Designing a minibinder against dTTP/UTP pyrophosphatase

The target was dTTP/UTP pyrophosphatase from Lachnoclostridium phytofermentans.

Target sequence: MYQIVLASGSPRRKEILSQVGINFTVCVSNMEEITSETLPENIVMELSKMKAHDIAKQYETNTIIIGSDTIVAYKNQILGKPKNEDHAKEMLQLLSGVTHEVYTGVTVIIKNDSGEVEERTFFEISKVTVSDLTEEEIMDYIKSKEPMDKAGAYAVQGRFAAHVTRIEGDYYTIVGLPIARLYQEVKKFGIDLVKQM

Starting binder sequence: QAADEDDAEREALAEKFQAYLDRRKERDDDLTEELREIFKRYFDFQMEREGGGRRIIFGPAPGHNVADLSPRQREVWKRLAELFKEFLAQQ

Predicted structure:
Amino acid sequence: MYQIVLASGSPRRKEILSQVGINFTVCVSNMEEITSETLPENIVMELSKMKAHDIAKQYETNTIIIGSDTIVAYKNQILGKPKNEDHAKEMLQLLSGVTHEVYTGVTVIIKNDSGEVEERTFFEISKVTVSDLTEEEIMDYIKSKEPMDKAGAYAVQGRFAAHVTRIEGDYYTIVGLPIARLYQEVKKFGIDLVKQM
Amino acid sequence: QAADEDDAEREALAEKFQAYLDRRKERDDDLTEELREIFKRYFDFQMEREGGGRRIIFGPAPGHNVADLSPRQREVWKRLAELFKEFLAQQ
């Protein structure tokens, strides 16, 4: 039996694990996470590794550590959180009427009862298409303050859902944890995440 | 408001890093000049607080793409990132 540790404080990632019926605890890294990788897939994989490895130091056996990181990208430009409302407007204008990408990287570290360690790092990518946004729609969304703490200046689970016309790929990748891929990757080690603890 | 505070911290950090980089340029004239040029034209980073630490993506300024860098410029870019990591470790 493994204890499962989510190396993330993200409410959305917690909700995904809970939704599937996985029992877990949260342990959030205080480490400085710095990457100079240039490709979005490499960025999220490296950052997920840093989170998982930092937390894994606290556990020796019978533990599965899950680290994850998510970015929004358009034409290889990484769209972080808006610095201010003018920046949020620029970002929403950039995403208006186009398809952009969301990348989520995941690292799983498995420590068995004898302290042997297995590790998997992977990423998933989903494409998100946004309708043509009017100036009024952009400004109304910014007034809601929902964009200000979100990568790409939007959240798919919130008010912005009215403007997302197509999703290609895994919805949970956009939210922040590709739970189906995660479940299948861990299953390759003979472990059923929903039956632990 | 949290975004305003993070942005001010980011700007202060960028200023300190510039000073750090200026002090180190004396050792290798060719690489030092290449670092300064890449820094001036392409340097930026995204920073967010996450838990008790910071999540930092060292990346080019808006409007630039790493795919446009030559192999030598990418090497210089990686060295600039290494210096930034060293600088952050000393803070």
């Amino acid at each position: 039996m493994y204890q499962i540790v989510l190396a993330s404080g993200s409410p959305r990632r917690k909700e995904i694990l809970s939704q599937v019926g996985i029992n877990f605890t949260v342990c959030v890294s205080n480490m400085e996470e710095i990457t100079s990788e240039t490709l979005p897939e490499n960025i999220v994989m490296e950052l997920s590794k840093m989170k998982a490895h930092d937390i894994a130091k606290q556990y020796e056996t019978n533990t599965i550590i899950i680290g994850s990181d998510t970015i929004v990208a358009y034409k290889n430009q990484i769209l972080g959180k808006p610095k201010n409302e003018d920046h949020a407007k620029e970002m929403l204008q950039l995403l208006s009427g186009v398809t952009h990408e969301v990348y989520t990287g995941v690292t799983v570290i498995i420590k068995n009862d004898s302290g042997e360690v297995e590790e998997r790092t992977f990423f998933e990518i989903s494409k998100v298409t946004v309708s043509d946004l009017t100036e009024e729609e952009i400004m109304d969304y910014i007034k809601s303050k929902e964009p200000m703490d979100k990568a790409g200046a939007y959240a798919v689970q919130g008010r912005f859902a009215a403007h997302v016309t197509r999703i290609e790929g895994d919805y949970y990748t956009i939210v922040g944890l590709p739970i189906a891929r995660l479940y299948q990757e861990v299953k390759k080690f003979g472990i059923d995440l929903v039956k632990q603890m | 408001q949290a975004a305003d505070e993070d942005d001010a911290e980011r700007e202060a950090l960028a200023e300190k890093f510039q000073a750090y980089l200026d002090r180190r340029k004396e050792r290798d004239d060719d690489l030092t000049e290449e670092l300064r040029e890449i820094f001036k034209r392409y340097f930026d980073f995204q920073m967010e607080r996450e838990g008790g630490g910071r999540r930092i993506i060292f990346g080019p300024a808006p409007g630039h793409n790493v795919a446009d860098l030559s192999p030598r410029q990418r090497e210089v870019w990686k060295r600039l990132a290494e210096l930034f990591k060293e600088f952050l470790a000393q803070q």

All structures and binding outcomes here were predicted by computation, and none was measured.

1. The first design changed the binder from G to M at position 53 and I to L at position 57. G53 had grazed target residues S29 to E32, while I57 had rested against the target's T35, I43 and L47. Together, the edits hurt predicted binding badly, so the starting binder remained the current lead. The variant could not be placed reliably on the target. Added bulk at 53 or altered branching at 57 may have spoiled the fit of the binder's second strand.

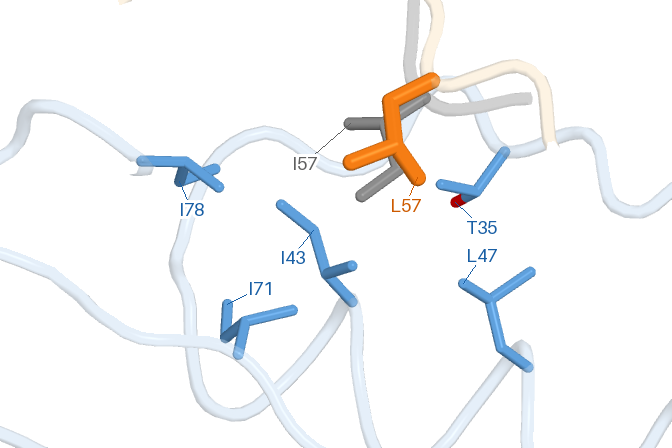
I to L at position 57 near target T35, I43 and L47, with the old side chain gray, the new one orange and target residues blue. Throughout, dashed lines are the polar contacts of just the one model drawn; the text follows the consensus of the predictions, so the two can differ.

2. Next came F to K at position 58 and L to W at position 88. F58 had touched target S36 and formed a backbone hydrogen bond with target T35; L88, in the third helix, had touched target I34. Against the current lead, this design ranked far lower for predicted binding. No dependable complex emerged. A charge or a bulky ring may have been hard to accommodate near the target's nonpolar I34.

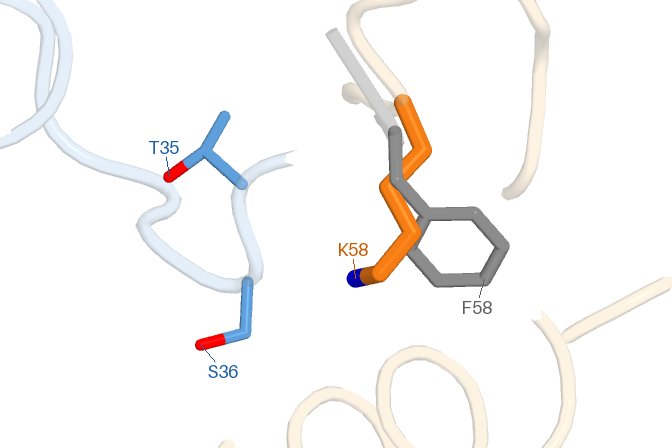
F to K at position 58, beside target T35 and S36.

3. A binder loop received G to I at position 51 and G to E at position 52. G51 had brushed target V28, S29 and N30, and the backbone of G52 had hydrogen-bonded to that N30. The predicted effect was a sharp reduction in binding. The model gave no trustworthy arrangement. Glycine allows backbone angles that other residues resist, so the turn may have needed that freedom.

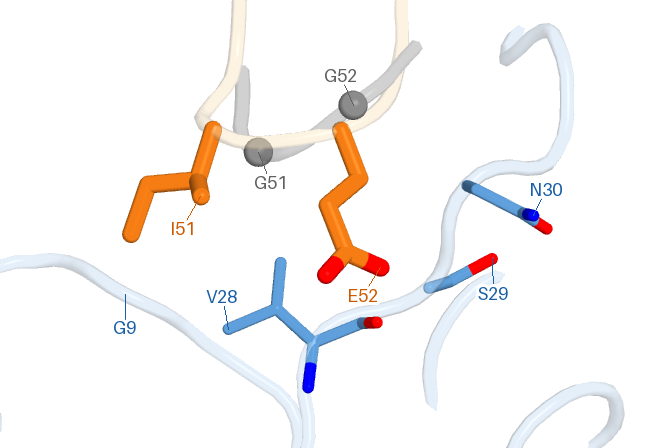
G to I at position 51 and G to E at position 52, near target V28, S29 and N30.

4. This design combined R to E at position 41 with F to I at position 58. R41 had made no lasting target contact, while F58 had met target T35 and S36. In the predictions, it looked like an improvement, and it became the current lead. I58 kept the backbone bond and lay against target I34, T35 and S36, although binder Q46 lost its bond to target G80. E41 stayed off the interface. Isoleucine's preference for strands and its broader packing plausibly helped, but neither edit was tested alone.

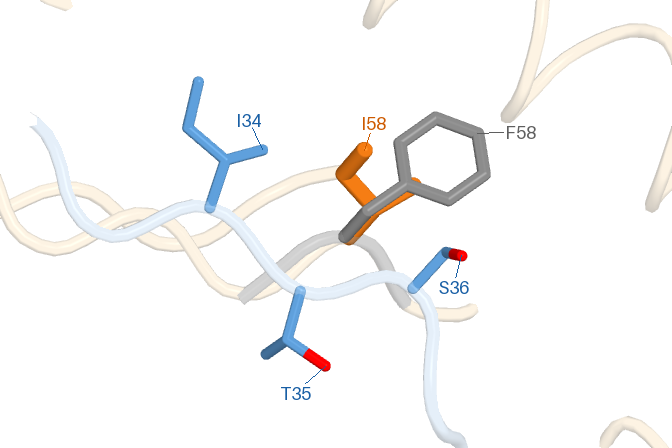
F to I at position 58, beside target I34, T35 and S36.

5. The edits were G to Q at position 51 and K to G at position 85. G51 had skimmed target V28 and S29, and K85 had hydrogen-bonded to target S36. The resulting binder was expected to grip less firmly than the current lead. Q51 found no stable partner, and G85 only brushed target I34. Binder G52 also lost its bond to target N30, and binder I58 its packing against target T35, suggesting that the strand had loosened at both ends.

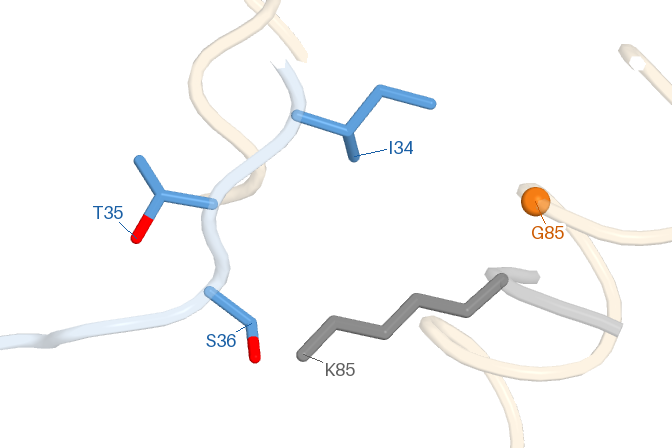
K to G at position 85, near target I34, T35 and S36.

6. The second strand received R to P at position 54 and I to V at position 57. R54 had formed a salt bridge with target E32 and a backbone bond with target E33; I57 had touched target T35, I43 and L47. On evaluation, the pair greatly harmed predicted binding. P54 kept the backbone bond but lost the salt bridge, the shorter V57 no longer reached target L47, and binder E50 switched from target K51 to K81. Lost charge pairing and thinner hydrophobic packing could both have contributed.

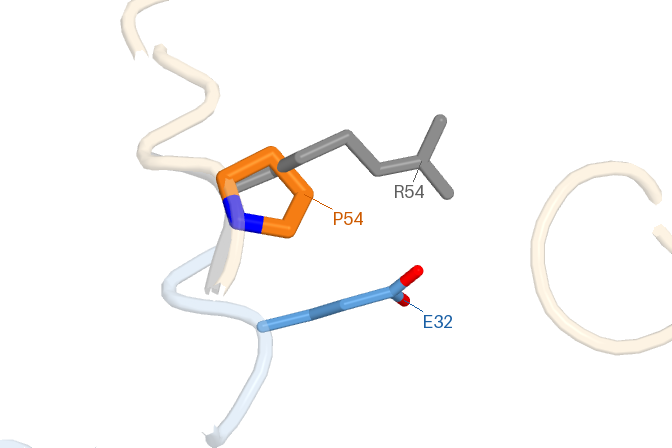
R to P at position 54, beside target E32.

7. This design paired E to Y at position 48 with I to P at position 58. E48 had formed a salt bridge with target K81, and I58 had lain along target I34 to S36. Its computed binding ranked far below the current lead's. Y48 touched target K81 without the charge pairing, and P58 retained only packing against target T35. Proline has no amide hydrogen to donate, which probably explained the missing backbone bond to T35. New contacts elsewhere, including salt bridges, did not make up the difference.

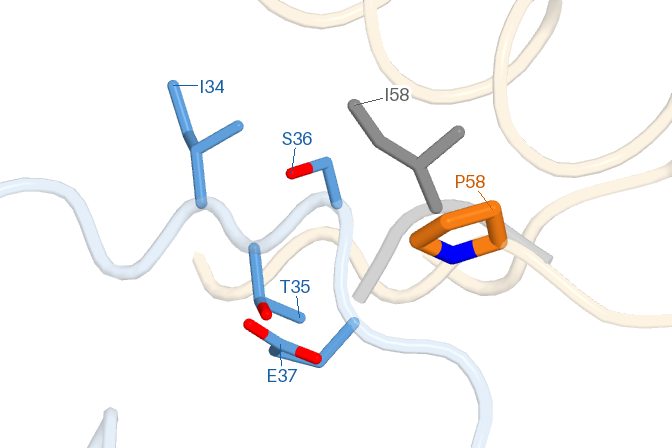
I to P at position 58, alongside target I34 to E37.

8. Next were E to R at position 48 and I to K at position 56. E48 had paired with target K81, while I56 had touched target I34 and made backbone bonds with target E33 and T35. What this did to modelled binding was reduce it severely. The binder's placement was too uncertain to assign contacts. Arginine might have repelled target K81, and lysine might have disrupted the nonpolar packing at the strand's center.

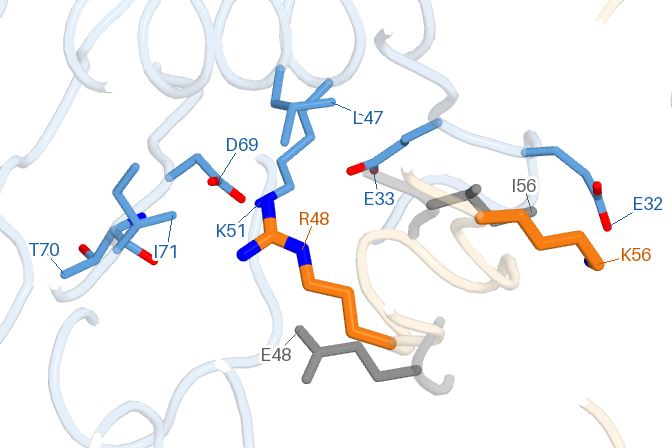
I to K at position 56 and E to R at position 48, laid onto the earlier design's pose, with target residues including E33, L47, K51 and D69.

9. The binder was changed from E to H at position 50 and I to G at position 57. E50 had formed a salt bridge with target K51 while close to the target's acidic E33 and D69; I57 had covered target T35, I43 and L47. The design was predicted to hold the target far less firmly than the current lead. No reliable bound structure was obtained. Removing the hydrophobic side chain at 57 was a plausible cause, though the histidine's effect could not be separated.

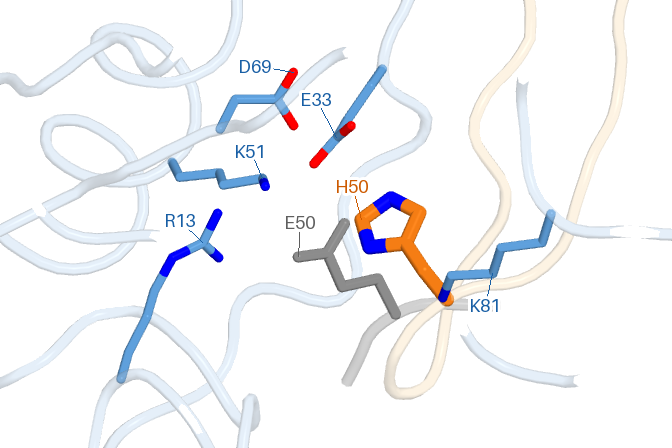
E to H at position 50, among target E33, K51, D69 and K81.

10. This design carried R to A at position 10 and E to Y at position 48. In the current lead, R10 had no persistent target contact and E48 paired with target K81. The prediction looked like a wash, and neither edit was kept. Y48 lay against target G80 and K81. Binder E50 and R55 gained salt bridges to target K81 and E33, respectively, perhaps offsetting contacts lost at target T70 and I43. Tyrosine's being tolerated here pointed to proline as the likelier problem in design 7.

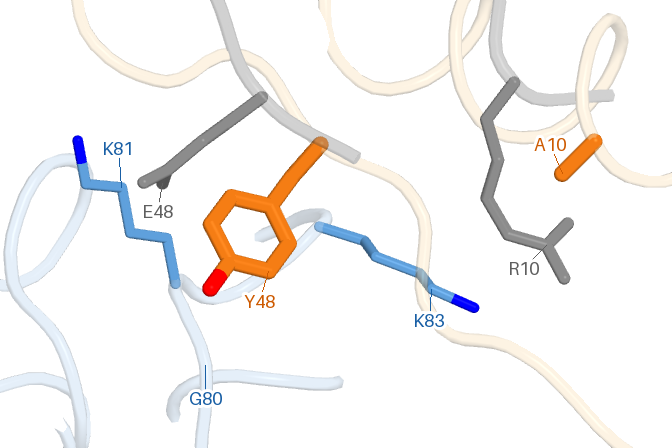
E to Y at position 48 and R to A at position 10, with target G80, K81 and K83.

11. The first helix received D to E at position 4 and D to V at position 6. D4 had only grazed target K83, and D6 had lacked a regular target partner. These edits helped predicted binding, and the design became the current lead. E4 lightly touched target K83 and N84, while V6 stayed off the interface. Such small contact changes did not explain the gain.

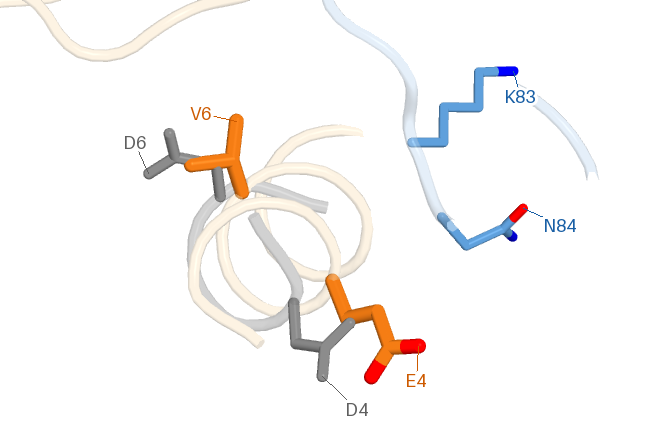
D to E at position 4 and D to V at position 6, with target K83 and N84.

12. Next came D to E at position 7 and N to S at position 65. D7 had rested against target K83, and N65 had brushed target N76. Compared with the current lead, the design ranked higher for predicted binding and replaced it. E7 added a salt bridge to target K83, whereas S65 had no lasting contact. Glutamate's extra methylene probably brought its charge within reach of the lysine, though serine may also have contributed.

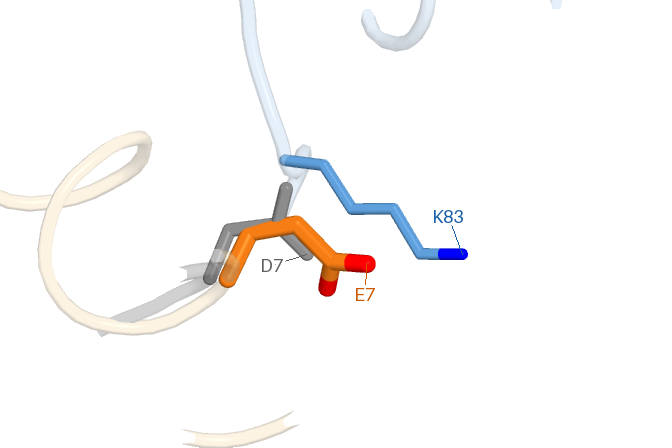
D to E at position 7, beside target K83.

13. The binder's edits were E to D at position 33 and I to P at position 58. Binder E33 had made no consistent target contact, while I58 had touched target T35 and S36. The effect on computed binding was a large drop. Binder D33 remained off the interface, and P58 again lost the backbone bond to target T35. Other contacts rearranged too, but the parallel with design 7 suggested that interrupting the strand pairing was costly.

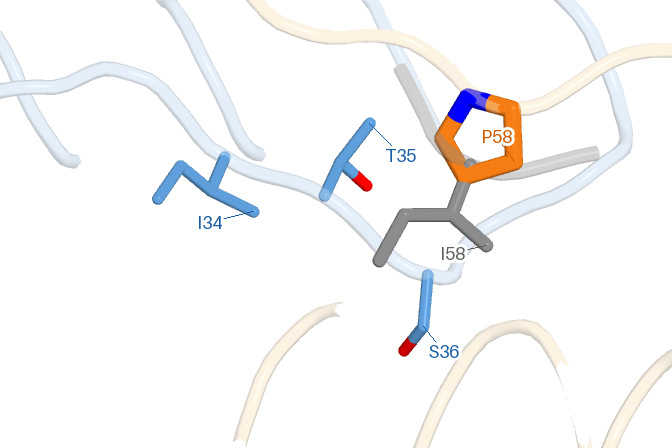
I to P at position 58, beside target I34, T35 and S36.

14. This design introduced R to Y at position 54 and I to Y at position 58. R54 had formed a salt bridge with target E32, and I58 had pressed against target T35 and S36. By prediction, it looked like a long step backward. Both tyrosines kept the backbone bonds, but Y54 lost the salt bridge and packing with target E32, and Y58 lost packing with target T35. Backbone pairing alone was apparently not enough.

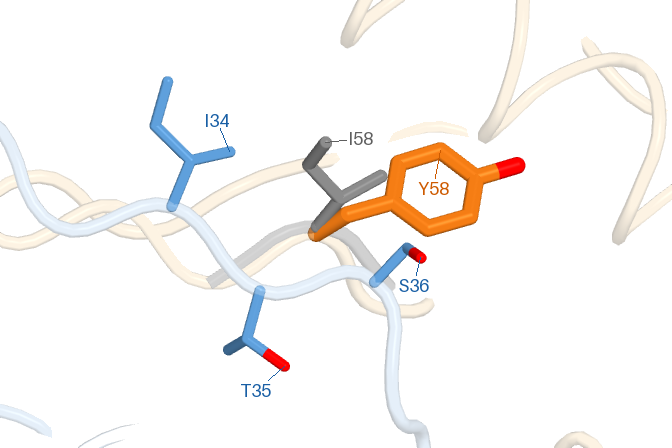
I to Y at position 58, beside target I34, T35 and S36.

15. The edits were E to D at position 48 and W to K at position 77. E48 had touched target K81 and hydrogen-bonded to its backbone; W77 had leaned on target T38. This yielded a binder expected to grip less firmly than the current lead. D48 kept the contact but lost the bond, and K77 traded target T38 for a bond to the backbone of target S36. Binder R54 also lost its backbone bond to target E32. Shorter reach at 48 and lost aromatic packing at 77 were both plausible causes.

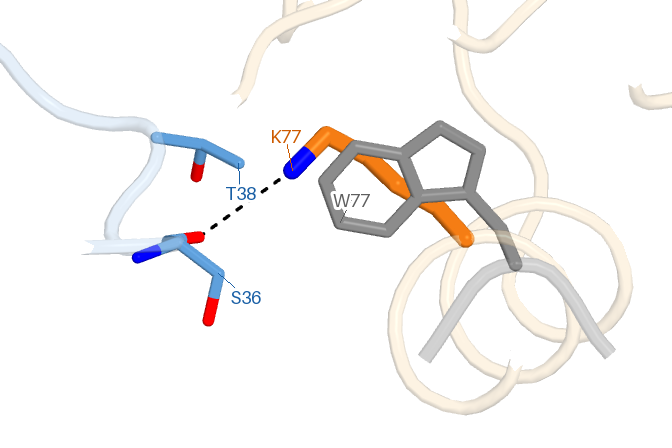
W to K at position 77, near target S36 and T38.

The best overall was design 12, with predicted binding far better than the start and a confidently modelled interface. It carried D to E at positions 4 and 7, D to V at position 6, R to E at position 41, F to I at position 58 and N to S at position 65.

Final binder sequence: QAAEEVEAEREALAEKFQAYLDRRKERDDDLTEELREIFKEYFDFQMEREGGGRRIIIGPAPGHSVADLSPRQREVWKRLAELFKEFLAQQ

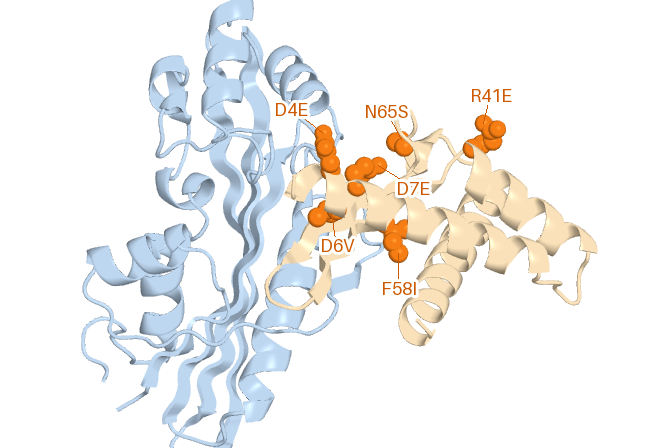
The final complex, with the target pale blue, the binder pale orange and side chains that differ from the start as orange spheres.

The predictions favored a binder strand, positions 54 to 58, paired backbone to backbone with target E33 and T35. Along it, they favored arginine at 54 for target E32 and isoleucines at 56, 57 and 58, with I57 reaching the target's hydrophobic I43 and L47. Binder R55, never edited, paired with target D69. Around the strand, the preferred binder kept glycines at 51 to 53 and used glutamates at 7, 48 and 50 to meet target K83, K81 and K51, although tyrosine seemed tolerable at 48. Binder W77, K85 and L88 added support at target T38, S36 and I34, respectively.

Because edits came in pairs, these individual preferences remained inferences. With that limit, the predictions argued against proline at 58, lysine or tyrosine in place of the strand residues where they were tried, replacing I57, filling the glycine turn with side chains, and stripping away the third helix's contacts.